Target, a bacterial DUF2283 domain-containing protein: MKVHYDEKSDAVYIRLDDKQKIIESKEVESGVILDFDVNGKVIGVEILNVKDRIGSDQLKELKFQVAN

Starting binder, a 125-residue nanobody: DVQLVESGGGLVNPGGSLRLSCAASGRDISKYSTGWFRQAPGKEREFVVAINRKGETVDAVSLEGRFTISRDNAKNTVYLQINSLRPEDTAVYYCASGRHRMLSLLGDEEFYQYWGQGTLVTVSS

Here is the predicted structure of the unmutated complex.
């Protein structure tokens, strides 16, 4: 899994599976784009306007936690 | 039903300039990203420049700003201005259209679903 923030575009891209090719992309709501493989699985997510969604102070750190 | 048709290629002298056009149909280019790519003989296709929905641009660093993208929303057409042409610019130039807006993605062919057939630019030596 790869997570990539582009400061110039104020966008994040999350690639869940880099072994599959993107066959189709859809904007499912304003500023949220999903990428699909041949089986209809979501393998990528682009999120725009990230600062407006999470606040610029929270862009300093990504916390990945497994819930128990 | 989305079609992209490149034009404006041809034989040019070194140091000259050329403007390529990418006429789109079946899609409003003002709502999508457009990228230009090129493929020289015997080489892999490479990124040149792209413009996103907001009009922001990104170009390949190695091209030193000689390549400029613009668009005319009224004509549904994207342009590539090539200045100070060099023999190494000889290639087939392709335009491509994609839905992504993040500039750092636009340099990767994977993020474009529609491609033109290409137009050949030959720079004489």
């Amino acid at each position: 899994m790869k997570v990539h923030y582009d400061e110039k575009s104020d966008a994040v891209y999350i690639r869940l599976d880099d072994k599959q090719k993107i066959i189709e992309s859809k904007e499912v709501e304003s500023g949220v784009i999903l990428d699909f493989d041949v089986n209809g699985k979501v393998i990528g997510v682009e999120i725009l306007n990230v600062k407006d969604r999470i606040g610029s102070d929270q862009l300093k750190e990504l916390k990945f936690q497994v819930a128990n | 039903d989305v079609q992209l048709v490149e034009s404006g290629g041809g034989l040019v002298n070194p140091g000259g300039s050329l403007r390529l056009s990418c006429a789109a149909s079946g899609r409003d280019i003002s709502k999508y990203s457009t990228g230009w790519f090129r493929q020289a003989p015997g080489k892999e296709r490479e990124f040149v420049v792209a413009i996103n929905r907001k009009g922001e641009t990104v170009d390949a660093v190695s091209l030193e700003g000689r390549f400029t993208i613009s668009r005319d929303n009224a004509k549904n057409t994207v342009y590539l201005q090539i200045n100070s042409l060099r023999p190494e610019d000889t290639a087939v130039y392709y335009c491509a259209s994609g839905r992504h807006r993040m500039l750092s993605l636009l340099g990767d062919e994977e993020f474009y679903q529609y491609w033109g057939q290409g137009t050949l630019v030959t720079v004489s030596s």

The site lay mostly on the target's strands, from His4, Asp6 and Tyr13 across to Glu27, Ile33, Glu46 and Leu48, with loop residues such as Lys8, Ser9 and Ile22 alongside. The starting binder met it through CDR3, using residues 99 to 105, Glu110 and Phe111. Numbering is sequential along each chain and follows no antibody scheme. All structures and binding outcomes here are predictions, with no affinity measurements behind them. Each variant was made from, and compared with, the best design so far, called the incumbent.

The first variant, H100W, was predicted to be severely damaging. The binder's His100 had lain against the target's Ile33 and Glu46 and hydrogen-bonded to Asp35. With tryptophan, the complex could not be modelled reliably. The larger ring probably could not fit while preserving that polar interaction.

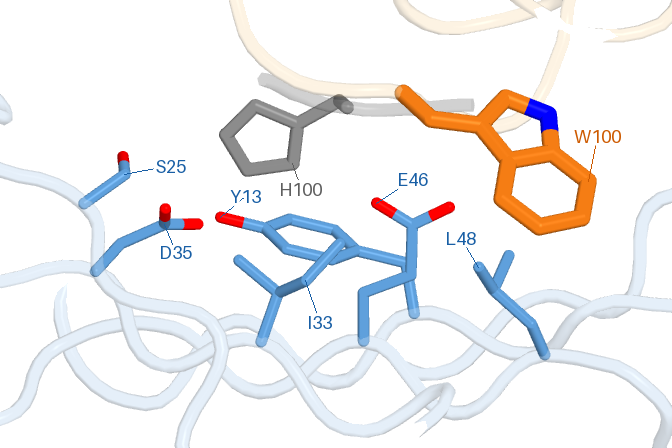
H100W is shown near the target's Ile33, Asp35 and Glu46, with the old side chain gray, the new one orange and target residues blue. Each close-up shows one of several predicted models, with close polar atoms joined by dashes; only those that persist from model to model count as bonds in the text.

With F111Q, predicted affinity was far lower. The binder's Phe111 had rested on the target's Tyr13 and Ile22, and the glutamine variant yielded no dependable binding geometry. A flexible polar amide was presumably a poor substitute for an aromatic ring on this hydrophobic patch.

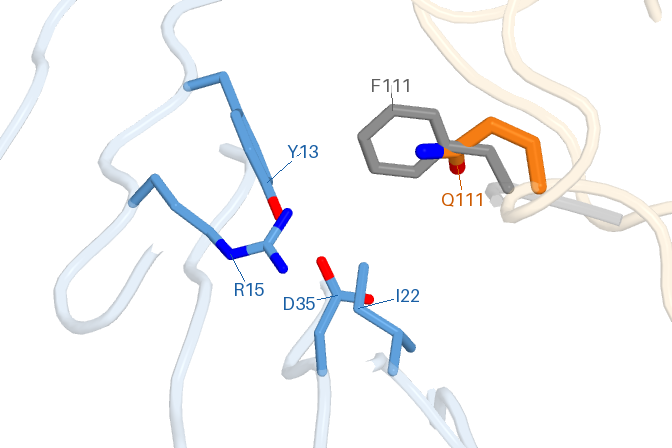
F111Q is shown with the target's Tyr13, Arg15 and Ile22.

S104F+L105T was predicted to bind worse. The binder's Ser104 had hydrogen-bonded to the target's His4 and Asp6. Phenylalanine lay against both but, lacking a hydroxyl, kept only the backbone bond to Asp6. Thr105 still touched the target's Tyr13, although threonine offers less nonpolar surface than leucine. Either edit could have been responsible.

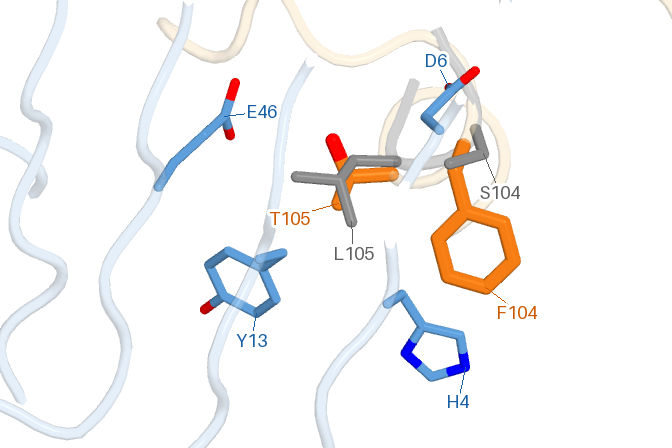
S104F+L105T is shown with the target's His4, Asp6 and Tyr13.

Predicted affinity decreased sharply with L103D+E110T. The binder's Leu103 had leaned on the target's Lys8 and made a backbone hydrogen bond to Ser9, while Glu110 had formed a salt bridge with Arg15 and touched Ile22. The variant could not be placed on the target with confidence. Removing the charge opposite Arg15 and adding one near the target's Asp6 were both plausible causes.

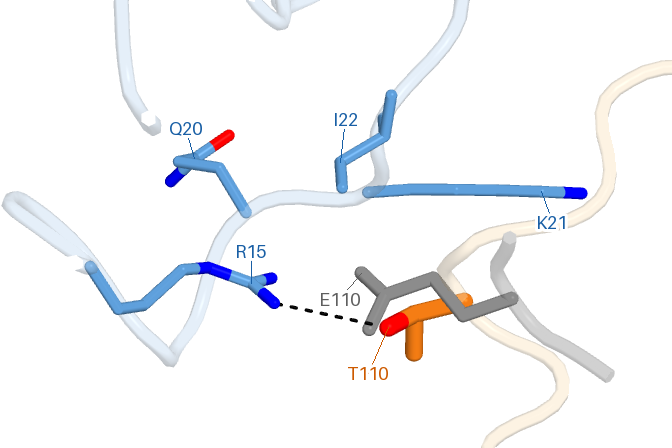
E110T is shown with the target's Arg15, Lys21 and Ile22.

R101V was predicted to be advantageous and became the incumbent. The binder's Arg101 had formed a salt bridge with the target's Glu27. Valine gave this up but kept the backbone hydrogen bond to Glu46 and the contact with Leu48. Its compact, beta-branched side chain may have suited both the neighboring leucine and an extended backbone. In the new incumbent, Glu27 paired with the binder's Arg53 in CDR2, so the target's charge still had a partner.

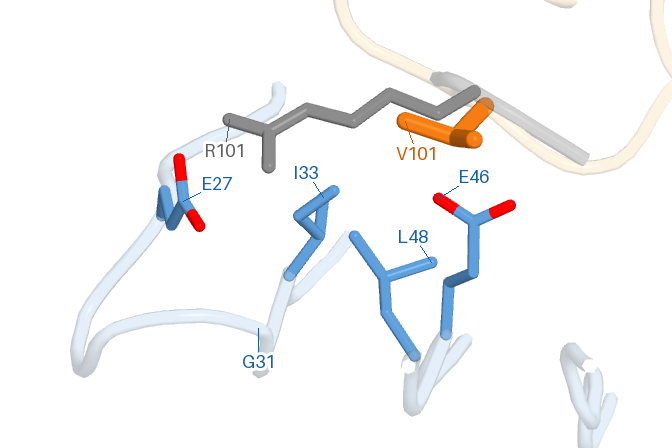
R101V is shown with the target's Glu27, Glu46 and Leu48.

R99L+M102F left predicted affinity about the same, and the incumbent stayed. The binder's Leu99 kept arginine's contacts with the target's Ser25, Lys26 and Ile33 but lost its hydrogen bond to the Ser25 backbone. Phe102 covered methionine's patch of target His4, Asp6, Ala11 and Tyr13 and extended to Tyr5 and Val12. The binder's Glu56 and His100 gained contacts with the target's Ser9 and Ile33, respectively, but its Leu103 and Ser104 lost backbone bonds to Ser9 and Asp6. Gains and losses may have cancelled.

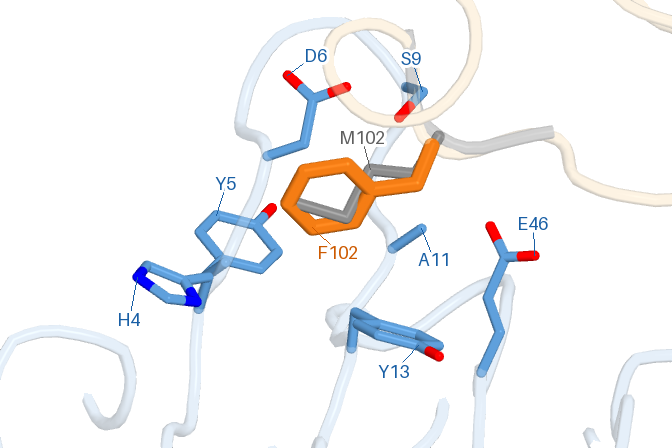
M102F is shown with the target's His4, Asp6, Ala11 and Tyr13.

T57H, in CDR2, was predicted to be tolerated, without displacing the incumbent. The binder's Thr57 had bonded to the target's Lys8 through its backbone, and histidine did the same. The side chain apparently had little part in the interaction.

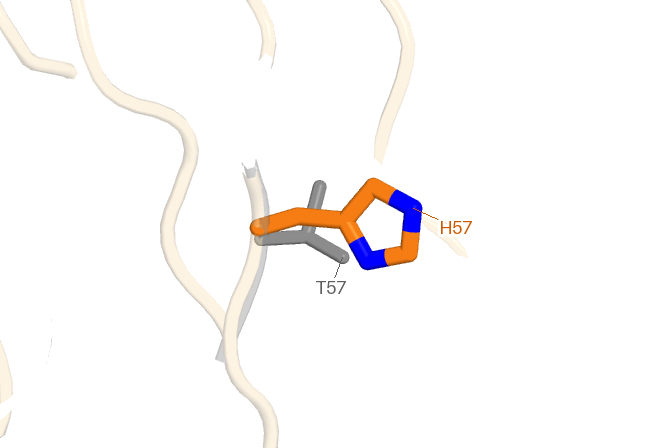
T57H is shown, with no target residue near enough to be drawn.

R53H was predicted to diminish binding. The binder lost its salt bridge from Arg53 to the target's Glu27, and histidine found no lasting contact. Being shorter and mostly uncharged at neutral pH, it probably could not supply what the carboxylate needed.

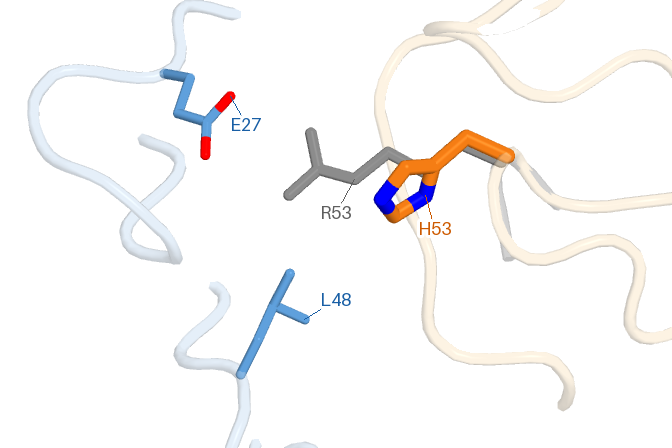
R53H is shown with the target's Glu27 and Leu48.

Predicted affinity was essentially unchanged by L103I, which was not kept. The binder's Ile103 preserved the backbone hydrogen bond to the target's Ser9 but no longer lay against Lys8. That side-chain contact therefore seemed to contribute little in this setting.

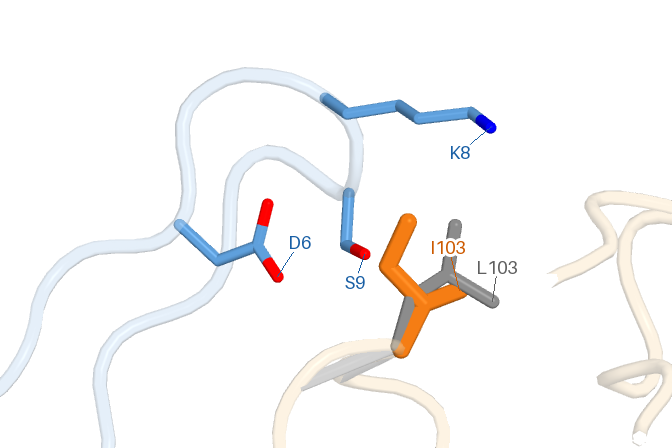
L103I is shown with the target's Asp6, Lys8 and Ser9.

For R53P+L103A, predicted affinity was lower. The binder's Pro53 lost the salt bridge to the target's Glu27, and Ala103 kept the backbone bond to Ser9 while losing touch with Lys8. A new contact between the binder's His100 and the target's Ile33 did not compensate. The two preceding variants pointed toward position 53 as the likelier cause, though a cost from alanine could not be excluded.

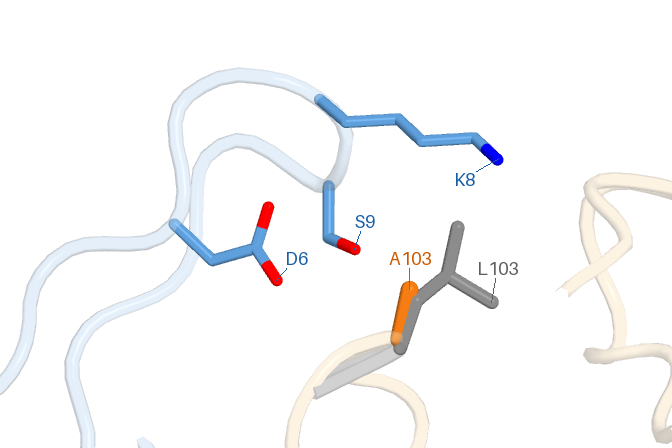
L103A is shown with the target's Asp6, Lys8 and Ser9.

T57Y was predicted to bind about as well as the incumbent, which remained in place. Like threonine and histidine, the binder's Tyr57 met the target's Lys8 through a backbone hydrogen bond. Even this large ring added no contact, suggesting that the side chain faced away from the site.

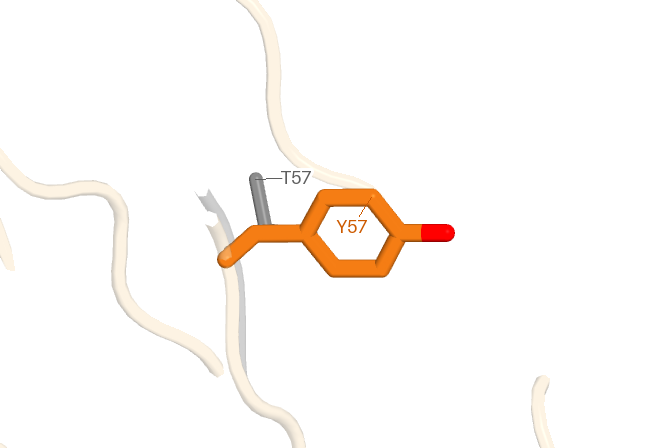
T57Y is shown without target residues, since none is close enough.

R99L on its own was predicted to boost binding, and it joined R101V in the incumbent. The binder's Leu99 again gave up the hydrogen bond to the target's Ser25 backbone, but it lay along Ser25, Lys26 and Ile33 and now reached Glu27. The binder's His100 also gained contact with Ile33. Leucine may have covered this stretch well while removing a positive charge beside Lys26. Since R99L+M102F had been neutral against the same incumbent, Phe102 had apparently offset the benefit.

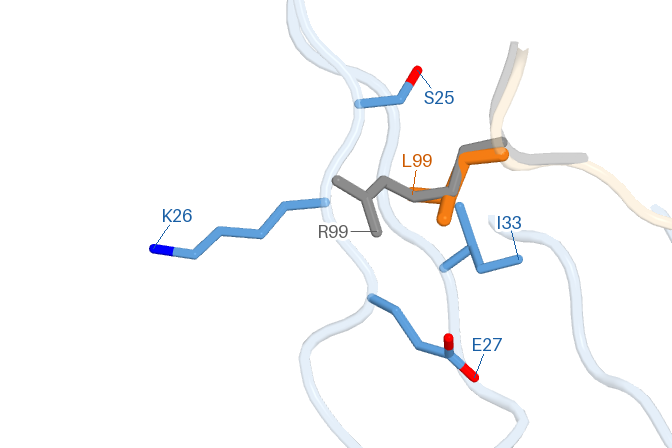
R99L is shown with the target's Ser25, Lys26, Glu27 and Ile33.

H100T+Q113S was predicted to be damaging. The binder's Thr100 only grazed the target's Glu46, losing histidine's contact with Ile33 and its hydrogen bond to Asp35. Ser113, like the glutamine before it, merely brushed the target around Ser25. Elsewhere, the binder's Ser104 gained a hydrogen bond to the target's Asp6, and its Lys54 lost one to the Ser9 backbone. The loss of histidine was the likelier cause, although the edits were not separated.

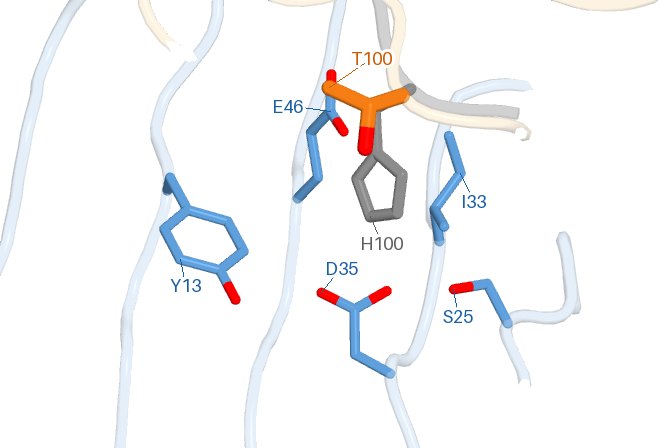
H100T is shown with the target's Ile33, Asp35 and Glu46.

With V101I+L105I, predicted affinity decreased. The binder's Ile101 kept the backbone bond to the target's Glu46 and the contact with Leu48, and Ile105 still met Tyr13. The contacts thus did not explain the result, and neither edit could be singled out.

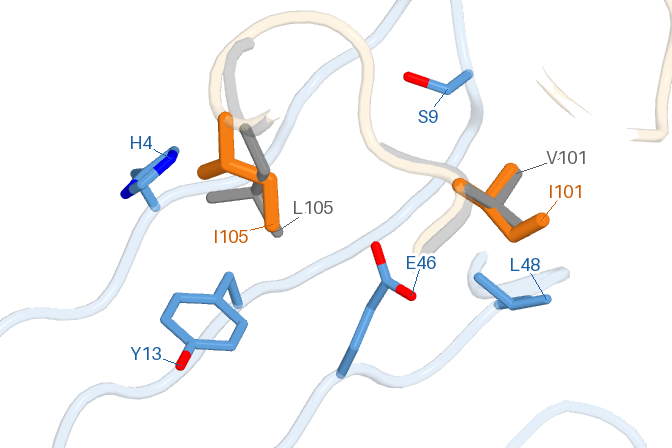
V101I+L105I is shown with the target's Tyr13, Glu46 and Leu48.

The R53N variant was predicted to bind worse. The binder's Asn53 made no stable contact in place of the salt bridge to the target's Glu27, although its Glu56 came to touch the target's Lys8. Histidine, proline and asparagine had now all lost this pairing, which suggested a need for arginine's reach and charge.

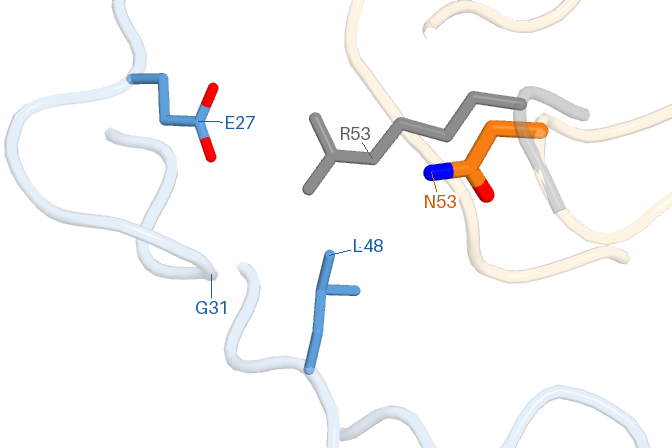
R53N is shown with the target's Glu27, Gly31 and Leu48.

Predicted affinity was lower for E56Y+L103W. The binder's Glu56 had rested against the target's Ser9, whereas tyrosine made no persistent contact. Trp103 retained leucine's backbone bonds to the target's Asp6 and Ser9 and its contact with Lys8. However, the binder's Lys54 and Ser104 lost their bonds to Ser9 and Asp6, respectively. One or both bulky rings may have disturbed the fit around this target loop.

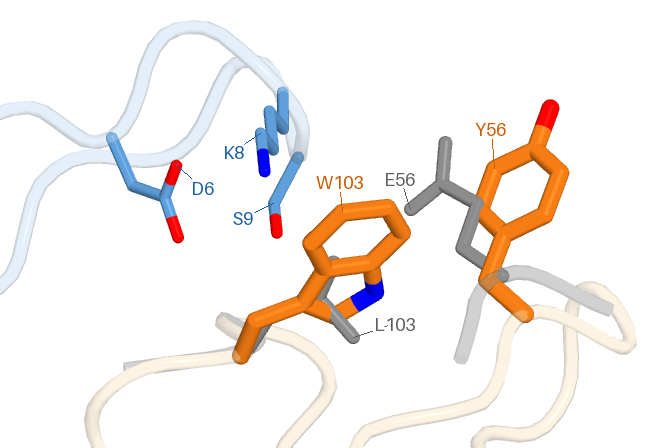
E56Y+L103W is shown with the target's Asp6, Lys8 and Ser9.

L105P was predicted to diminish binding greatly. The binder's Leu105 had packed against the target's Tyr13, and proline lost that contact. The binder's Leu103 and Ser104 also lost backbone bonds to the target's Ser9 and Asp6, while its Met102 picked up Tyr5. Proline restricts the backbone and has no amide hydrogen, so it probably distorted this stretch of CDR3 as well as removing a hydrophobic contact.

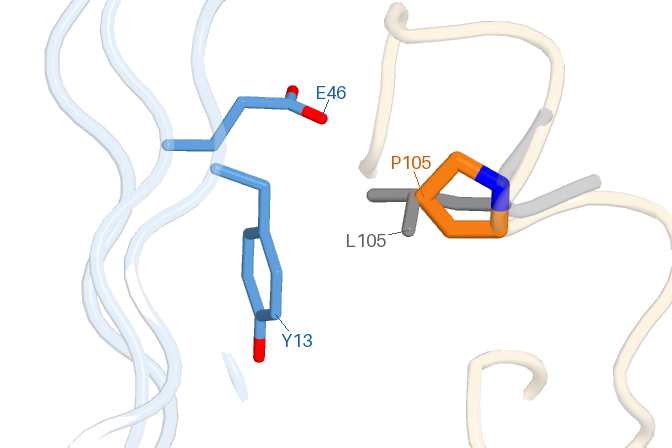
L105P is shown with the target's Tyr13 and Glu46.

Predicted affinity increased with M102S+S104T, and both edits entered the incumbent. The binder's Ser102 gave up methionine's packing against the target's His4, Asp6, Ala11 and Tyr13, but hydrogen-bonded to Asp6 and kept the backbone bond to Glu46. Thr104 retained its backbone bond to Asp6 and added contact with His4, which the binder's Leu105 now touched too. A small hydroxyl group may have suited the aspartate, while threonine's methyl group may have helped cover the histidine. Neither edit was tried alone, so the gain belonged to the pair.

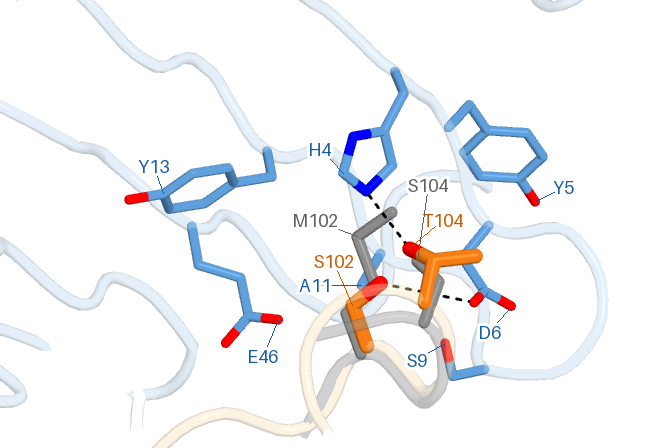
M102S+S104T is shown with the target's His4, Asp6, Tyr13 and Glu46.

E56H was predicted to be tolerated, with no clear gain, and was not carried forward. The binder's His56 kept the contact with the target's Ser9 and added Lys8, and its Lys54 gained a hydrogen bond to the target's Asn49. Meanwhile, the binder's Thr57 and Thr104 lost backbone bonds to the target's Lys8 and Asp6, and its Leu99 lost touch with Glu27. These changes appeared to balance.

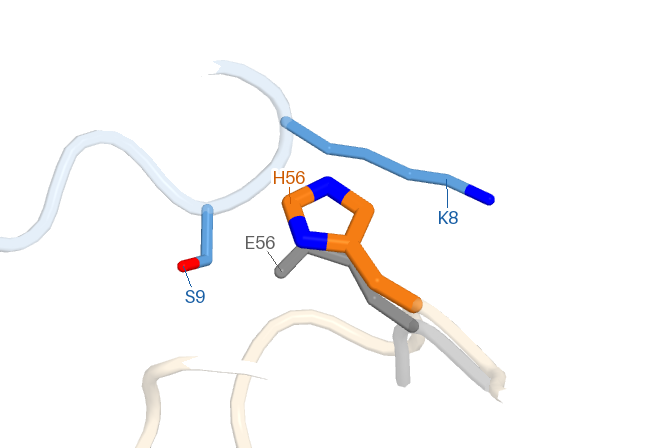
E56H is shown with the target's Lys8 and Ser9.

The best design overall carried R99L+R101V+M102S+S104T. It had a confidently modelled interface and was predicted to bind far better than the starting nanobody.

Final sequence: DVQLVESGGGLVNPGGSLRLSCAASGRDISKYSTGWFRQAPGKEREFVVAINRKGETVDAVSLEGRFTISRDNAKNTVYLQINSLRPEDTAVYYCASGLHVSLTLLGDEEFYQYWGQGTLVTVSS

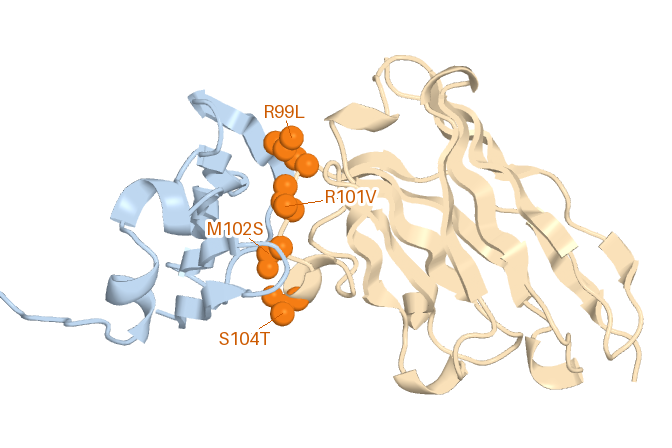
The final complex is shown with the target pale blue, the binder pale orange and the side chains that differ from the start as orange spheres.

Against this target, the predictions favor a CDR3 whose backbone at positions 101 to 104 hydrogen-bonds to the target's Glu46 and Asp6. Along it, they favor leucine at 99 over the target's Ser25 to Glu27 and Ile33, histidine at 100 toward Asp35, and valine at 101 beside Leu48. Serine at 102 and threonine at 104 are favored as a pair near the target's Asp6 and His4. The binder's Leu105 and Phe111 provide hydrophobic cover for the target's Tyr13, with Phe111 also meeting Ile22. Arginine at binder position 53 is preferred opposite the target's Glu27, and Glu110 is worth keeping opposite Arg15, although it was never edited alone.

The binder has some freedom at 57, and accepts histidine at 56 and isoleucine at 103. The predictions argue most strongly against tryptophan at 100, proline at 105, glutamine at 111 and the pairing of Asp103 with Thr110, and also against shorter, neutral residues at 53. Large aromatic rings introduced at 102 to 104, tried only alongside other edits, never gave a better predicted binder.